# Substitutions in a minibinder against a Streptomyces HTH iclR-type protein

The target was an HTH iclR-type domain-containing protein from Streptomyces.

Target sequence: MTDDPTAAPAVTSEEATPAGVVHNTFALVRVLSQAQRPVGVTDLASVVGIPKTTAHRLLEQMAREGIVTRRDHKWALAPGFGDLARPAHQPSPEALVARPRLQALSQATGATLLLHRQSGDTLETLWCWFGPHFRRVMPPAEQRLAAVHPASAIWRALRFGQLAAEYQEVHPGCNCIAAPVSLPSGGTGVVTLVRPDNLEVESLKRPLERVASRILSDMRRLGD

Starting binder sequence: SNEEQVEELAQILMSFQLSYGKRALKTVIRFLLKEFDDNFGDMSEDKQKLAEQIKEFFREFMQ

Folding the sequences together gives this model.
């Protein structure tokens, strides 16, 4: 439906939903974070796939909250916000090449898929694809329990250099399998698959090993 | 369903947190909470219900 020219911007009902606003806001931030120079509202709207007037309104509201700023009639991340986000969280090349493989297995199985890198006695989460009902399987803030628990499939896989399983030993709602993967940057990664306690993971061990092997092959193609 | 829509947002939040950190995520979430509050009265009842469920999820996620 076309708008009254003096009224709010024309949006589809799907884009106007609260979930749509969330999606659009994070998409705008991501585009700006990846840009080398300030970006005009027309280009931002096009890349995100929303009306120009919608993008402009969101950017103005985000500016009031210190997320973005206008420079020479274009938009960029606000300096304070950009500094907050900048150095600790750039995605590793390994995580980038692994994402499609993790996503595909997650979509095929409904399982949650994670990639970690071992850093001494700790684990750094490089990426995560949530399966359905993630609250039951892995509470949003608490993947760290699996990362530090000595009975975790993750630490067993790292210790023994091979696929390992764990059944409700770390979190009572979960069955897990983990497979190590060598990182071309040096050190050891681990790919982990998590399902609810009422679903078996035995049939997924070979698929997980294949994904880990393909991720390693993809990482090697990044070049040395 | 509203539950499915909220669950789909989990990937967006986790991906952002892993890329930009928890403090940056909190800043964007604070903006979204304010955006929902400022527009609440103009939302249909169905949208109001979804907005409240998303706000509850944000608080749970950030714990």
């Amino acid at each position: 439906m076309t708008d009254d020219p003096t009224a709010a911007p024309a949006v589809t009902s799907e884009e106007a939903t609260p979930a749509g606003v969330v999606h659009n806001t994070f998409a705008l931030v991501r585009v700006l974070s990846q840009a080398q120079r300030p970006v005009g509202v027309t280009d931002l709207a096009s890349v995100v796939g929303i009306p120009k007037t919608t993008a402009h309104r969101l950017l103005e509201q985000m500016a009031r909250e210190g997320i973005v700023t206008r420079r020479d009639h274009k938009w960029a991340l606000a300096p304070g916000f950009g500094d907050l986000a900048r150095p600790a969280h750039q995605p590793s090349p390994e995580a980038l090449v692994a994402r499609p493989r993790l996503q595909a297995l997650s979509q095929a199985t409904g399982a949650t898929l994670l990639l970690h890198r071992q850093s001494g006695d700790t684990l750094e989460t490089l990426w995560c694809w949530f399966g359905p009902h993630f609250r039951r399987v892995m509470p949003p803030a608490e993947q760290r329990l699996a990362a530090v628990h000595p009975a975790s499939a993750i630490w067993r896989a790292l210790r023994f250099g091979q696929l390992a399983a764990e059944y409700q030993e770390v979190h009572p709602g979960c069955n897990c399998i983990a497979a190590p993967v060598s990182l071309p940057s040096g050190g050891t990664g681990v790919v982990t698959l998590v399902r609810p306690d009422n679903l078996e993971v035995e049939s997924l061990k070979r698929p997980l090993e294949r994904v880990a092997s393909r991720i390693l092959s993809d990482m090697r193609r990044l070049g040395d | 369903s509203n539950e499915e829509q909220v669950e789909e947002l989990a990937q967006i939040l986790m991906s952002f947190q892993l890329s930009y950190g928890k403090r940056a995520l909190k800043t964007v979430i604070r903006f979204l909470l304010k955006e929902f509050d400022d527009n609440f009265g103009d939302m249909s009842e169905d949208k109001q219900k979804l907005a409240e469920q998303i706000k509850e999820f944000f608080r749970e996620f950030m714990q």

All structures and binding outcomes described here were predicted by computation, and none was measured.

## Design 1

Three substitutions were made in helix 1 of the starting binder: glutamate 7 to isoleucine, leucine 13 to phenylalanine and tyrosine 20 to glutamine. Glu7 had contacted target His133 and Phe134, Leu13 lay against target Phe26, and Tyr20 hydrogen-bonded to target Ser33.

Predicted affinity was essentially unchanged, so the starting binder remained the current lead. Ile7 lost a hydrogen bond to the target's His133 backbone but reached Pro132, and Phe13 added target Val22. Gln20 gave up Ser33 while forming a main-chain hydrogen bond with target Arg86. The gains and losses may have cancelled.

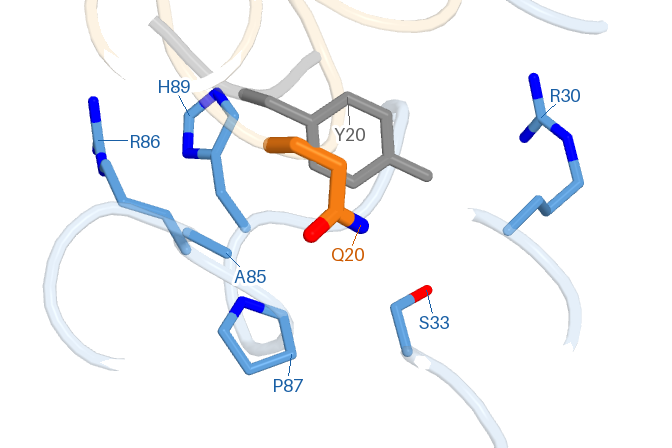
Tyrosine 20 to glutamine, with the old side chain gray, the new one orange, and target residues including Ser33, Ala85 and Arg86 blue. Only one of the repeated predictions is pictured each time, with dashes for its possible hydrogen bonds; some don't hold up in repeat predictions, and the text doesn't count them.

## Design 2

This design changed threonine 27 to tryptophan, valine 28 to leucine and alanine 51 to phenylalanine. In helix 2, Thr27 had touched target Ile67 and Phe81, and Val28 target Phe26 and Phe81. Ala51, in helix 3, met target Pro18.

The larger side chains left predicted affinity about level and were not kept. Trp27 spread onto target Gly66, Gly80 and Leu84 and hydrogen-bonded to the backbone of target Glu65. Leu28 added target Val29 and Ile67, while Phe51 stayed on Pro18. Hydrogen bonds lost by binder Glu7 and Gln11 possibly offset the extra packing.

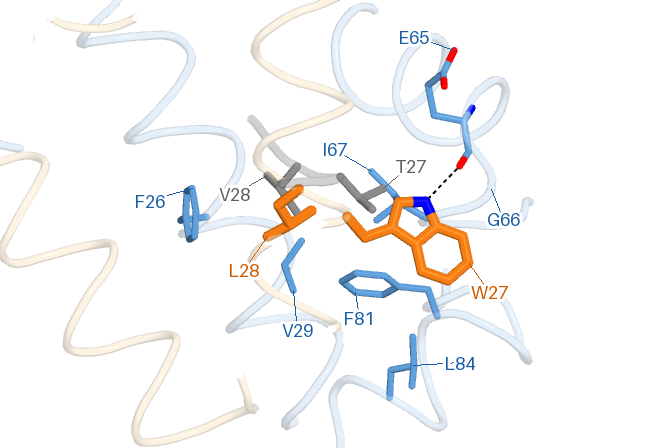
Threonine 27 to tryptophan and valine 28 to leucine, near target Phe26, Glu65, Ile67 and Phe81.

## Design 3

Leucine 9 to tyrosine and alanine 10 to tyrosine were combined with phenylalanine 31 to threonine. Leu9 had touched target Val22, and Ala10 target Phe130 and Phe134. Phe31, in helix 2, sat among target Thr25, Gln61, Met62, Glu65 and Ile67.

Predicted affinity was much lower, and the current lead stood. Thr31 retained only Gln61 and Met62, suggesting that a small polar side chain underfilled the site. Tyr9 still met Val22, but Tyr10 shifted toward target Arg135 and Pro140, and helix 1 lost contacts with the target strand at Trp127 to Trp129. Either disturbance could have contributed.

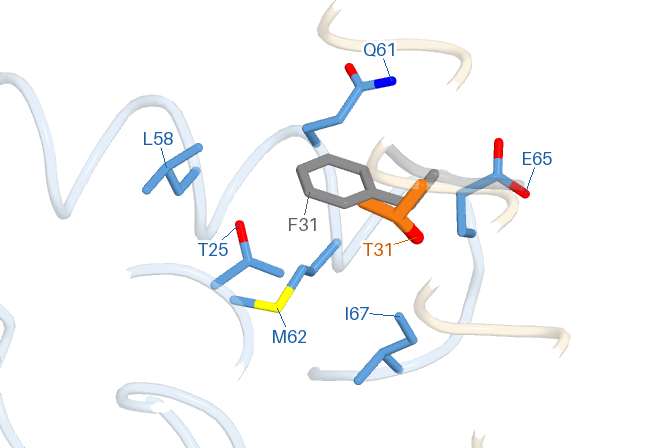
Phenylalanine 31 to threonine, among target Thr25, Gln61, Met62, Glu65 and Ile67.

## Design 4

The substitutions were glutamine 11 to asparagine, isoleucine 54 to valine and glutamate 60 to methionine. Gln11 had hydrogen-bonded to the target backbone at Cys128 and Phe130. In helix 3, Ile54 rested on target Pro18 and Ala19, and Glu60 formed a salt bridge with target Arg135.

With no appreciable change in predicted affinity, the design was set aside. The shorter amide of Asn11 preserved the bond to Phe130, whereas Val54 and Met60 only grazed the target. The lost salt bridge may have been worth little, as is common where water competes for charged groups.

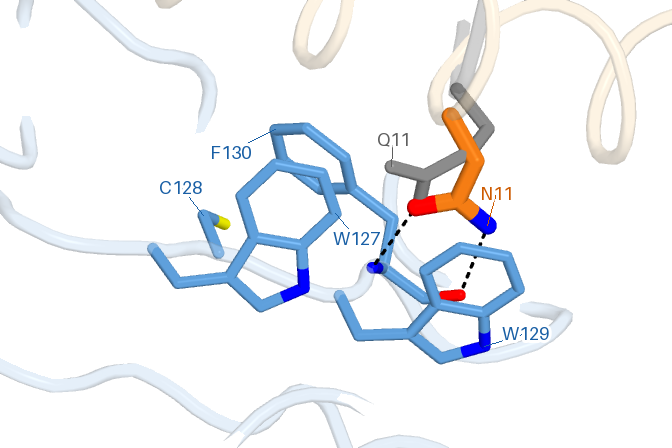
Glutamine 11 to asparagine, beside target Trp127, Cys128, Trp129 and Phe130.

## Design 5

Each helix received a substitution: leucine 18 to aspartate, phenylalanine 31 to histidine and leucine 50 to tyrosine. Leu18 had lain against target Thr125 and Trp127, Phe31 occupied the site around target Met62, and Leu50 touched target Pro18.

Predicted affinity was similar to that of the current lead, which was retained. Asp18 made no lasting contact, His31 kept the phenylalanine's partners except target Thr25, and Tyr50 added target Ala19. New hydrogen bonds from binder Ser15 and Ser19 to target Arg30 may have compensated for the lost packing.

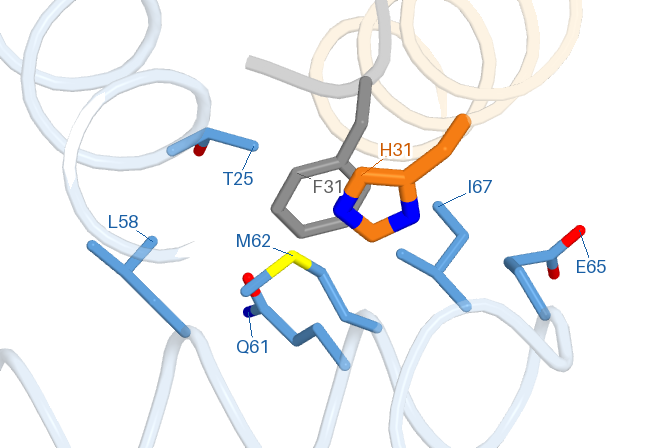
Phenylalanine 31 to histidine, with target Thr25, Gln61, Met62, Glu65 and Ile67.

## Design 6

Phenylalanine 16 to tyrosine was paired with glycine 21 to leucine. Phe16 had pressed against target Phe26 and Val29, while Gly21, in the loop after helix 1, only brushed target His89.

The pair gave lower predicted affinity and was dropped. Tyr16 hydrogen-bonded to the Phe26 backbone and exchanged Val29 for target Arg30, and Leu21 reached target Leu84. Binder Glu7 and Gln11, however, lost hydrogen bonds. A hydroxyl may have suited the nonpolar patch poorly, or the turn may have needed glycine's backbone freedom.

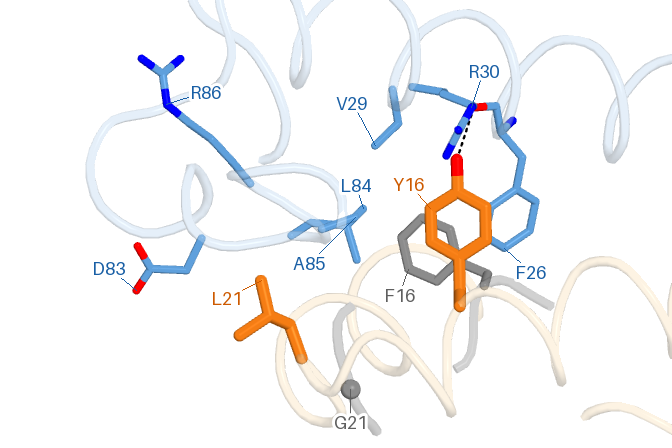
Phenylalanine 16 to tyrosine and glycine 21 to leucine, near target Phe26, Val29, Arg30 and Leu84.

## Design 7

Next came methionine 43 to asparagine and phenylalanine 61 to tryptophan. Met43, in the binder's second loop, had made marginal contact with target Pro18. Phe61, near the end of helix 3, leaned on target Pro140.

Predicted affinity hardly moved, and neither substitution was kept. Asn43 had no stable partner on the target, while Trp61 extended to target Phe130 and Phe134. Additional aromatic packing on this target loop appeared to offer little.

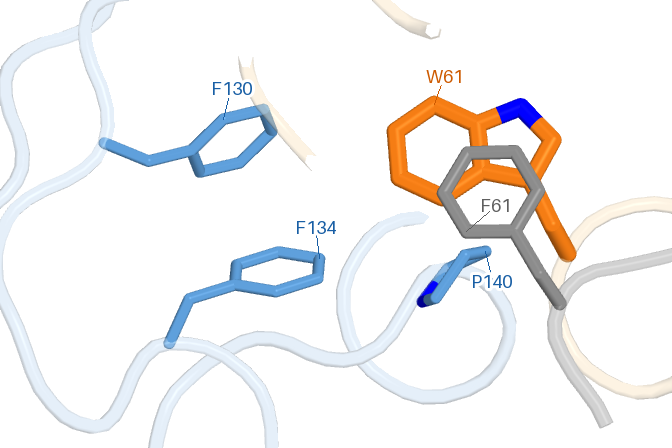
Phenylalanine 61 to tryptophan, with target Phe130, Phe134 and Pro140.

## Design 8

Three conservative substitutions followed: tyrosine 20 to phenylalanine, arginine 23 to lysine and phenylalanine 57 to tyrosine. Tyr20 had contacted target Ser33 and Ala85, Arg23 target Leu84, and Phe57 target Phe134.

The design was comparable in predicted affinity and did not replace the current lead. Phe20 and Lys23 kept the same neighbors, and Tyr57 moved to target Arg135. Since Phe20 had no hydroxyl to offer Ser33, that hydrogen bond was probably dispensable.

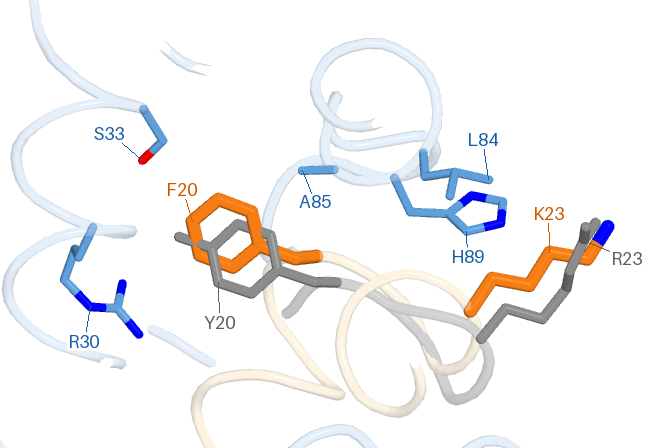
Tyrosine 20 to phenylalanine and arginine 23 to lysine, near target Ser33, Leu84 and Ala85.

## Design 9

Helix 1 was altered by changing glutamine 5 to leucine and glutamine 17 to tryptophan. The glutamines had scarcely reached target Ala19 and His89, respectively.

No clear difference in predicted affinity resulted, so both glutamines stayed. Leu5 settled against Ala19, and Trp17 found target Ala141 and Leu145. Meanwhile binder Glu7 lost its hydrogen bond and binder Phe61 left target Pro140, so the design may simply have traded peripheral contacts.

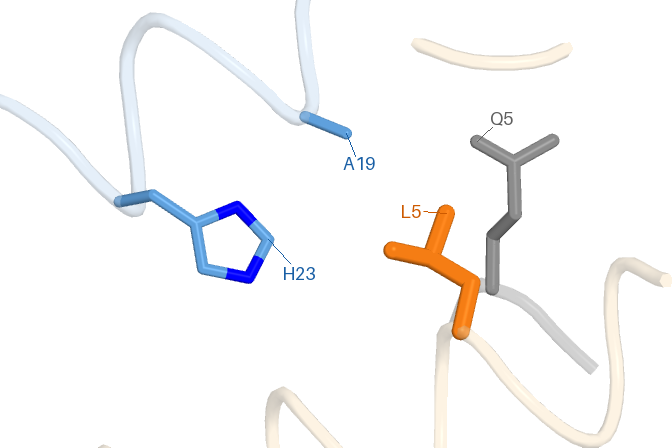
Glutamine 5 to leucine, beside target Ala19 and His23.

## Design 10

This design combined glutamine 11 to asparagine, valine 28 to isoleucine and phenylalanine 57 to valine. Gln11 had bonded to the target backbone on either side of Trp129, Val28 touched target Phe26 and Phe81, and Phe57 met target Phe134.

Predicted affinity held steady, leaving the current lead in place. Asn11 touched target Phe130 without a hydrogen bond, Ile28 added target Val29, and Val57 nearly lost contact with the target. Together with Design 2, this suggested that position 28 accepted several aliphatic shapes.

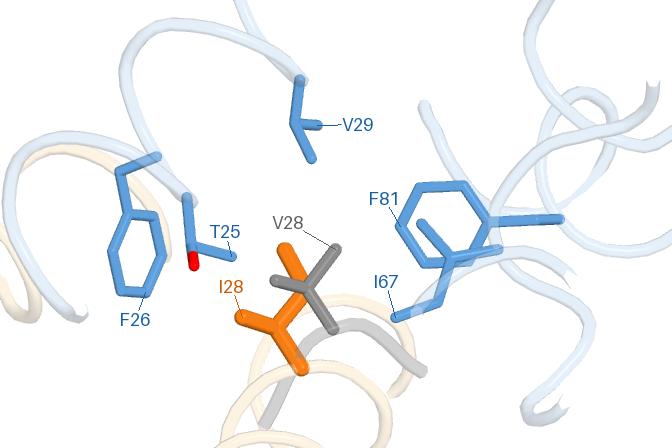
Valine 28 to isoleucine, near target Phe26, Val29 and Phe81.

## Design 11

Isoleucine 12 to valine was tested with leucine 25 to proline. Both original residues had contacted target Phe26, from helices 1 and 2 respectively, and Ile12 also touched target His23.

Predicted affinity was far lower, and the design was discarded. It could not be placed reliably on the target, so no new contacts could be assigned. Proline lacks a backbone amide hydrogen and may have distorted helix 2, although its effect was not separated from the shortening at position 12.

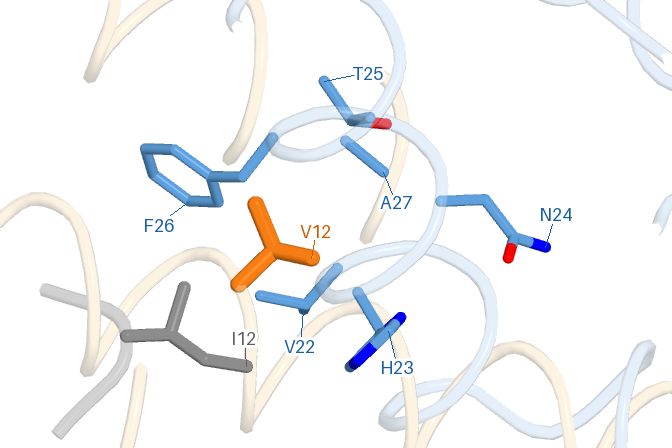
Isoleucine 12 to valine, overlaid on the current lead's pose near target Val22, His23 and Phe26.

## Design 12

The substitutions were glycine 21 to threonine, leucine 32 to methionine and phenylalanine 36 to serine. Gly21 had lain just within reach of target His89. In helix 2, Leu32 covered target Val21, Val22, Thr25 and Phe26, and Phe36 covered target Pro18, Val21 and Val22.

Sharply lower predicted affinity ruled this combination out, and no dependable bound arrangement emerged. Replacing an aromatic ring with serine plausibly removed important hydrophobic packing. The flexible methionine or, as in Design 6, the loss of the loop glycine could also have been responsible.

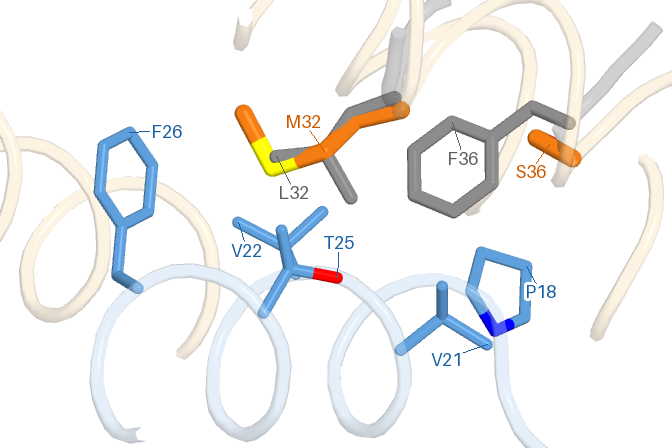
Leucine 32 to methionine and phenylalanine 36 to serine, with target Pro18, Val21, Val22, Thr25 and Phe26.

## Design 13

Both substitutions lay in helix 3: phenylalanine 57 to valine and phenylalanine 61 to asparagine. The rings had rested on target Phe134 and Pro140, respectively.

Predicted affinity was higher, and this design became the current lead. Val57 only skimmed target Arg135 and Asn61 had no persistent contact, so their own interactions did not explain the gain. Elsewhere, binder Glu8, Leu9 and Met14 gained target His23, Ala19 and Pro140, respectively, while other helix 1 contacts were lost. Removing the rings may have let that helix reseat. Val57 had also appeared in Design 10 without a net gain, but neither substitution was tested alone.

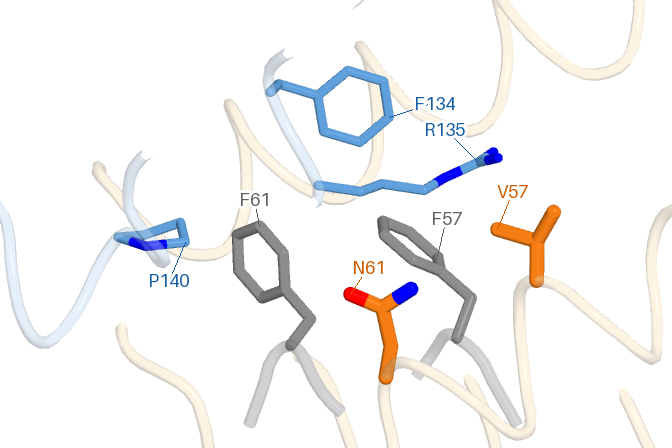
Phenylalanine 57 to valine and phenylalanine 61 to asparagine, near target Phe134, Arg135 and Pro140.

## Design 14

The current lead, now carrying Val57 and Asn61, received glutamate 7 to leucine, leucine 9 to valine and glutamine 11 to asparagine. In that lead, Glu7 had only glancing contact with target Gly131, Pro132 and Arg135. Leu9 touched target Ala19, Val22 and His23, and Gln11 lay against target Trp129 and Phe130, hydrogen-bonding to the latter's backbone.

The result was higher predicted affinity, and all three were carried forward. Leu7 nestled against target Phe130, Gly131 and Pro132, Val9 kept Ala19 and Val22, and Asn11 preserved the glutamine's interactions. Binder Ala10 regained Phe130, and binder Ile12 added Val22. Exchanging a loosely engaged charge for nonpolar packing may have helped, but isoleucine at position 7 had brought no net gain in Design 1, so the accompanying residues may also have mattered.

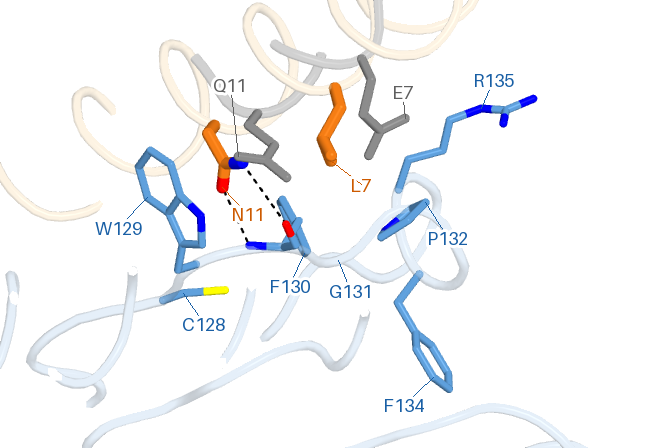
Glutamate 7 to leucine and glutamine 11 to asparagine, beside target Trp129, Phe130, Gly131 and Pro132.

## Design 15

Leucine 18 to histidine and phenylalanine 31 to histidine were introduced together. Leu18 had contacted target Thr125, Trp127 and Ala141, and Phe31 still sat among target Thr25, Gln61, Met62, Glu65 and Ile67.

Relative to the current lead, predicted affinity was much lower, and neither was kept. His18 retained Trp127 and bonded to the backbone of target Cys128, but left Thr125 and Ala141. His31 lost Thr25, and binder Glu35 lost its salt bridge with target Arg57. Polar rings may have been poor replacements for hydrophobic packing here. Yet Design 5 had tolerated His31 alongside Asp18, so any such cost apparently depended on the residue at 18 or on the surrounding sequence.

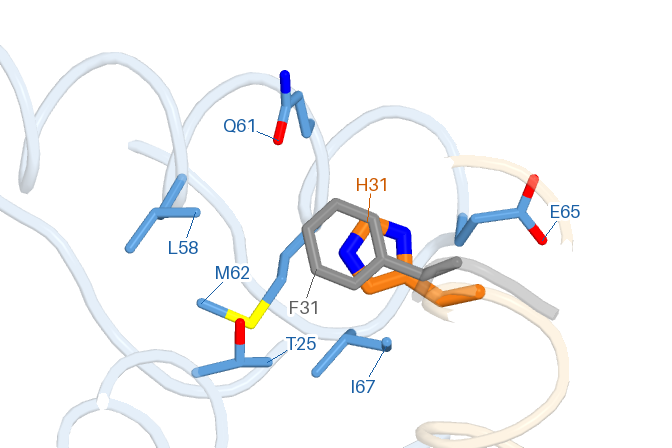
Phenylalanine 31 to histidine, amid target Thr25, Leu58, Gln61, Met62, Glu65 and Ile67.

## What the predictions favored

Design 14 was the best overall, with much higher predicted affinity than the starting binder and a confidently modelled interface. It differed from the start by carrying Leu7, Val9, Asn11, Val57 and Asn61.

Final binder sequence: SNEEQVLEVANILMSFQLSYGKRALKTVIRFLLKEFDDNFGDMSEDKQKLAEQIKEVFRENMQ

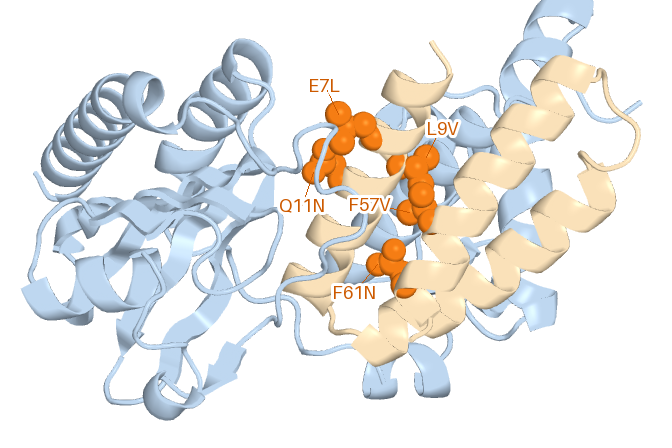
The final complex, with the target pale blue, the binder pale orange and the side chains that differ from the start as orange spheres.

The predictions favored a hydrophobic face over the target helix bearing Pro18, Val22 and Phe26. The binder supplied it through aliphatic Ile12, Leu13, Leu25, Val28 and Leu32 and aromatic Phe16 and Phe36. Binder Phe31 filled the neighboring site around target Met62, beside salt bridges from binder Lys34 and Glu35 to target Glu65 and Arg57.

Along the target segment from Thr125 to Pro132, the preferred binder offered leucines at 7 and 18 and an amide at 11 to bond with the Phe130 backbone. These went with compact residues at binder positions 9 and 10, and with valine and asparagine in place of rings at 57 and 61.

The predictions argued against combinations that put proline in helix 2, replaced binder Gly21, reduced binder Phe31 or Phe36 to small polar residues, or placed histidine at both 18 and 31. Larger side chains at the edges often added contacts without raising predicted affinity.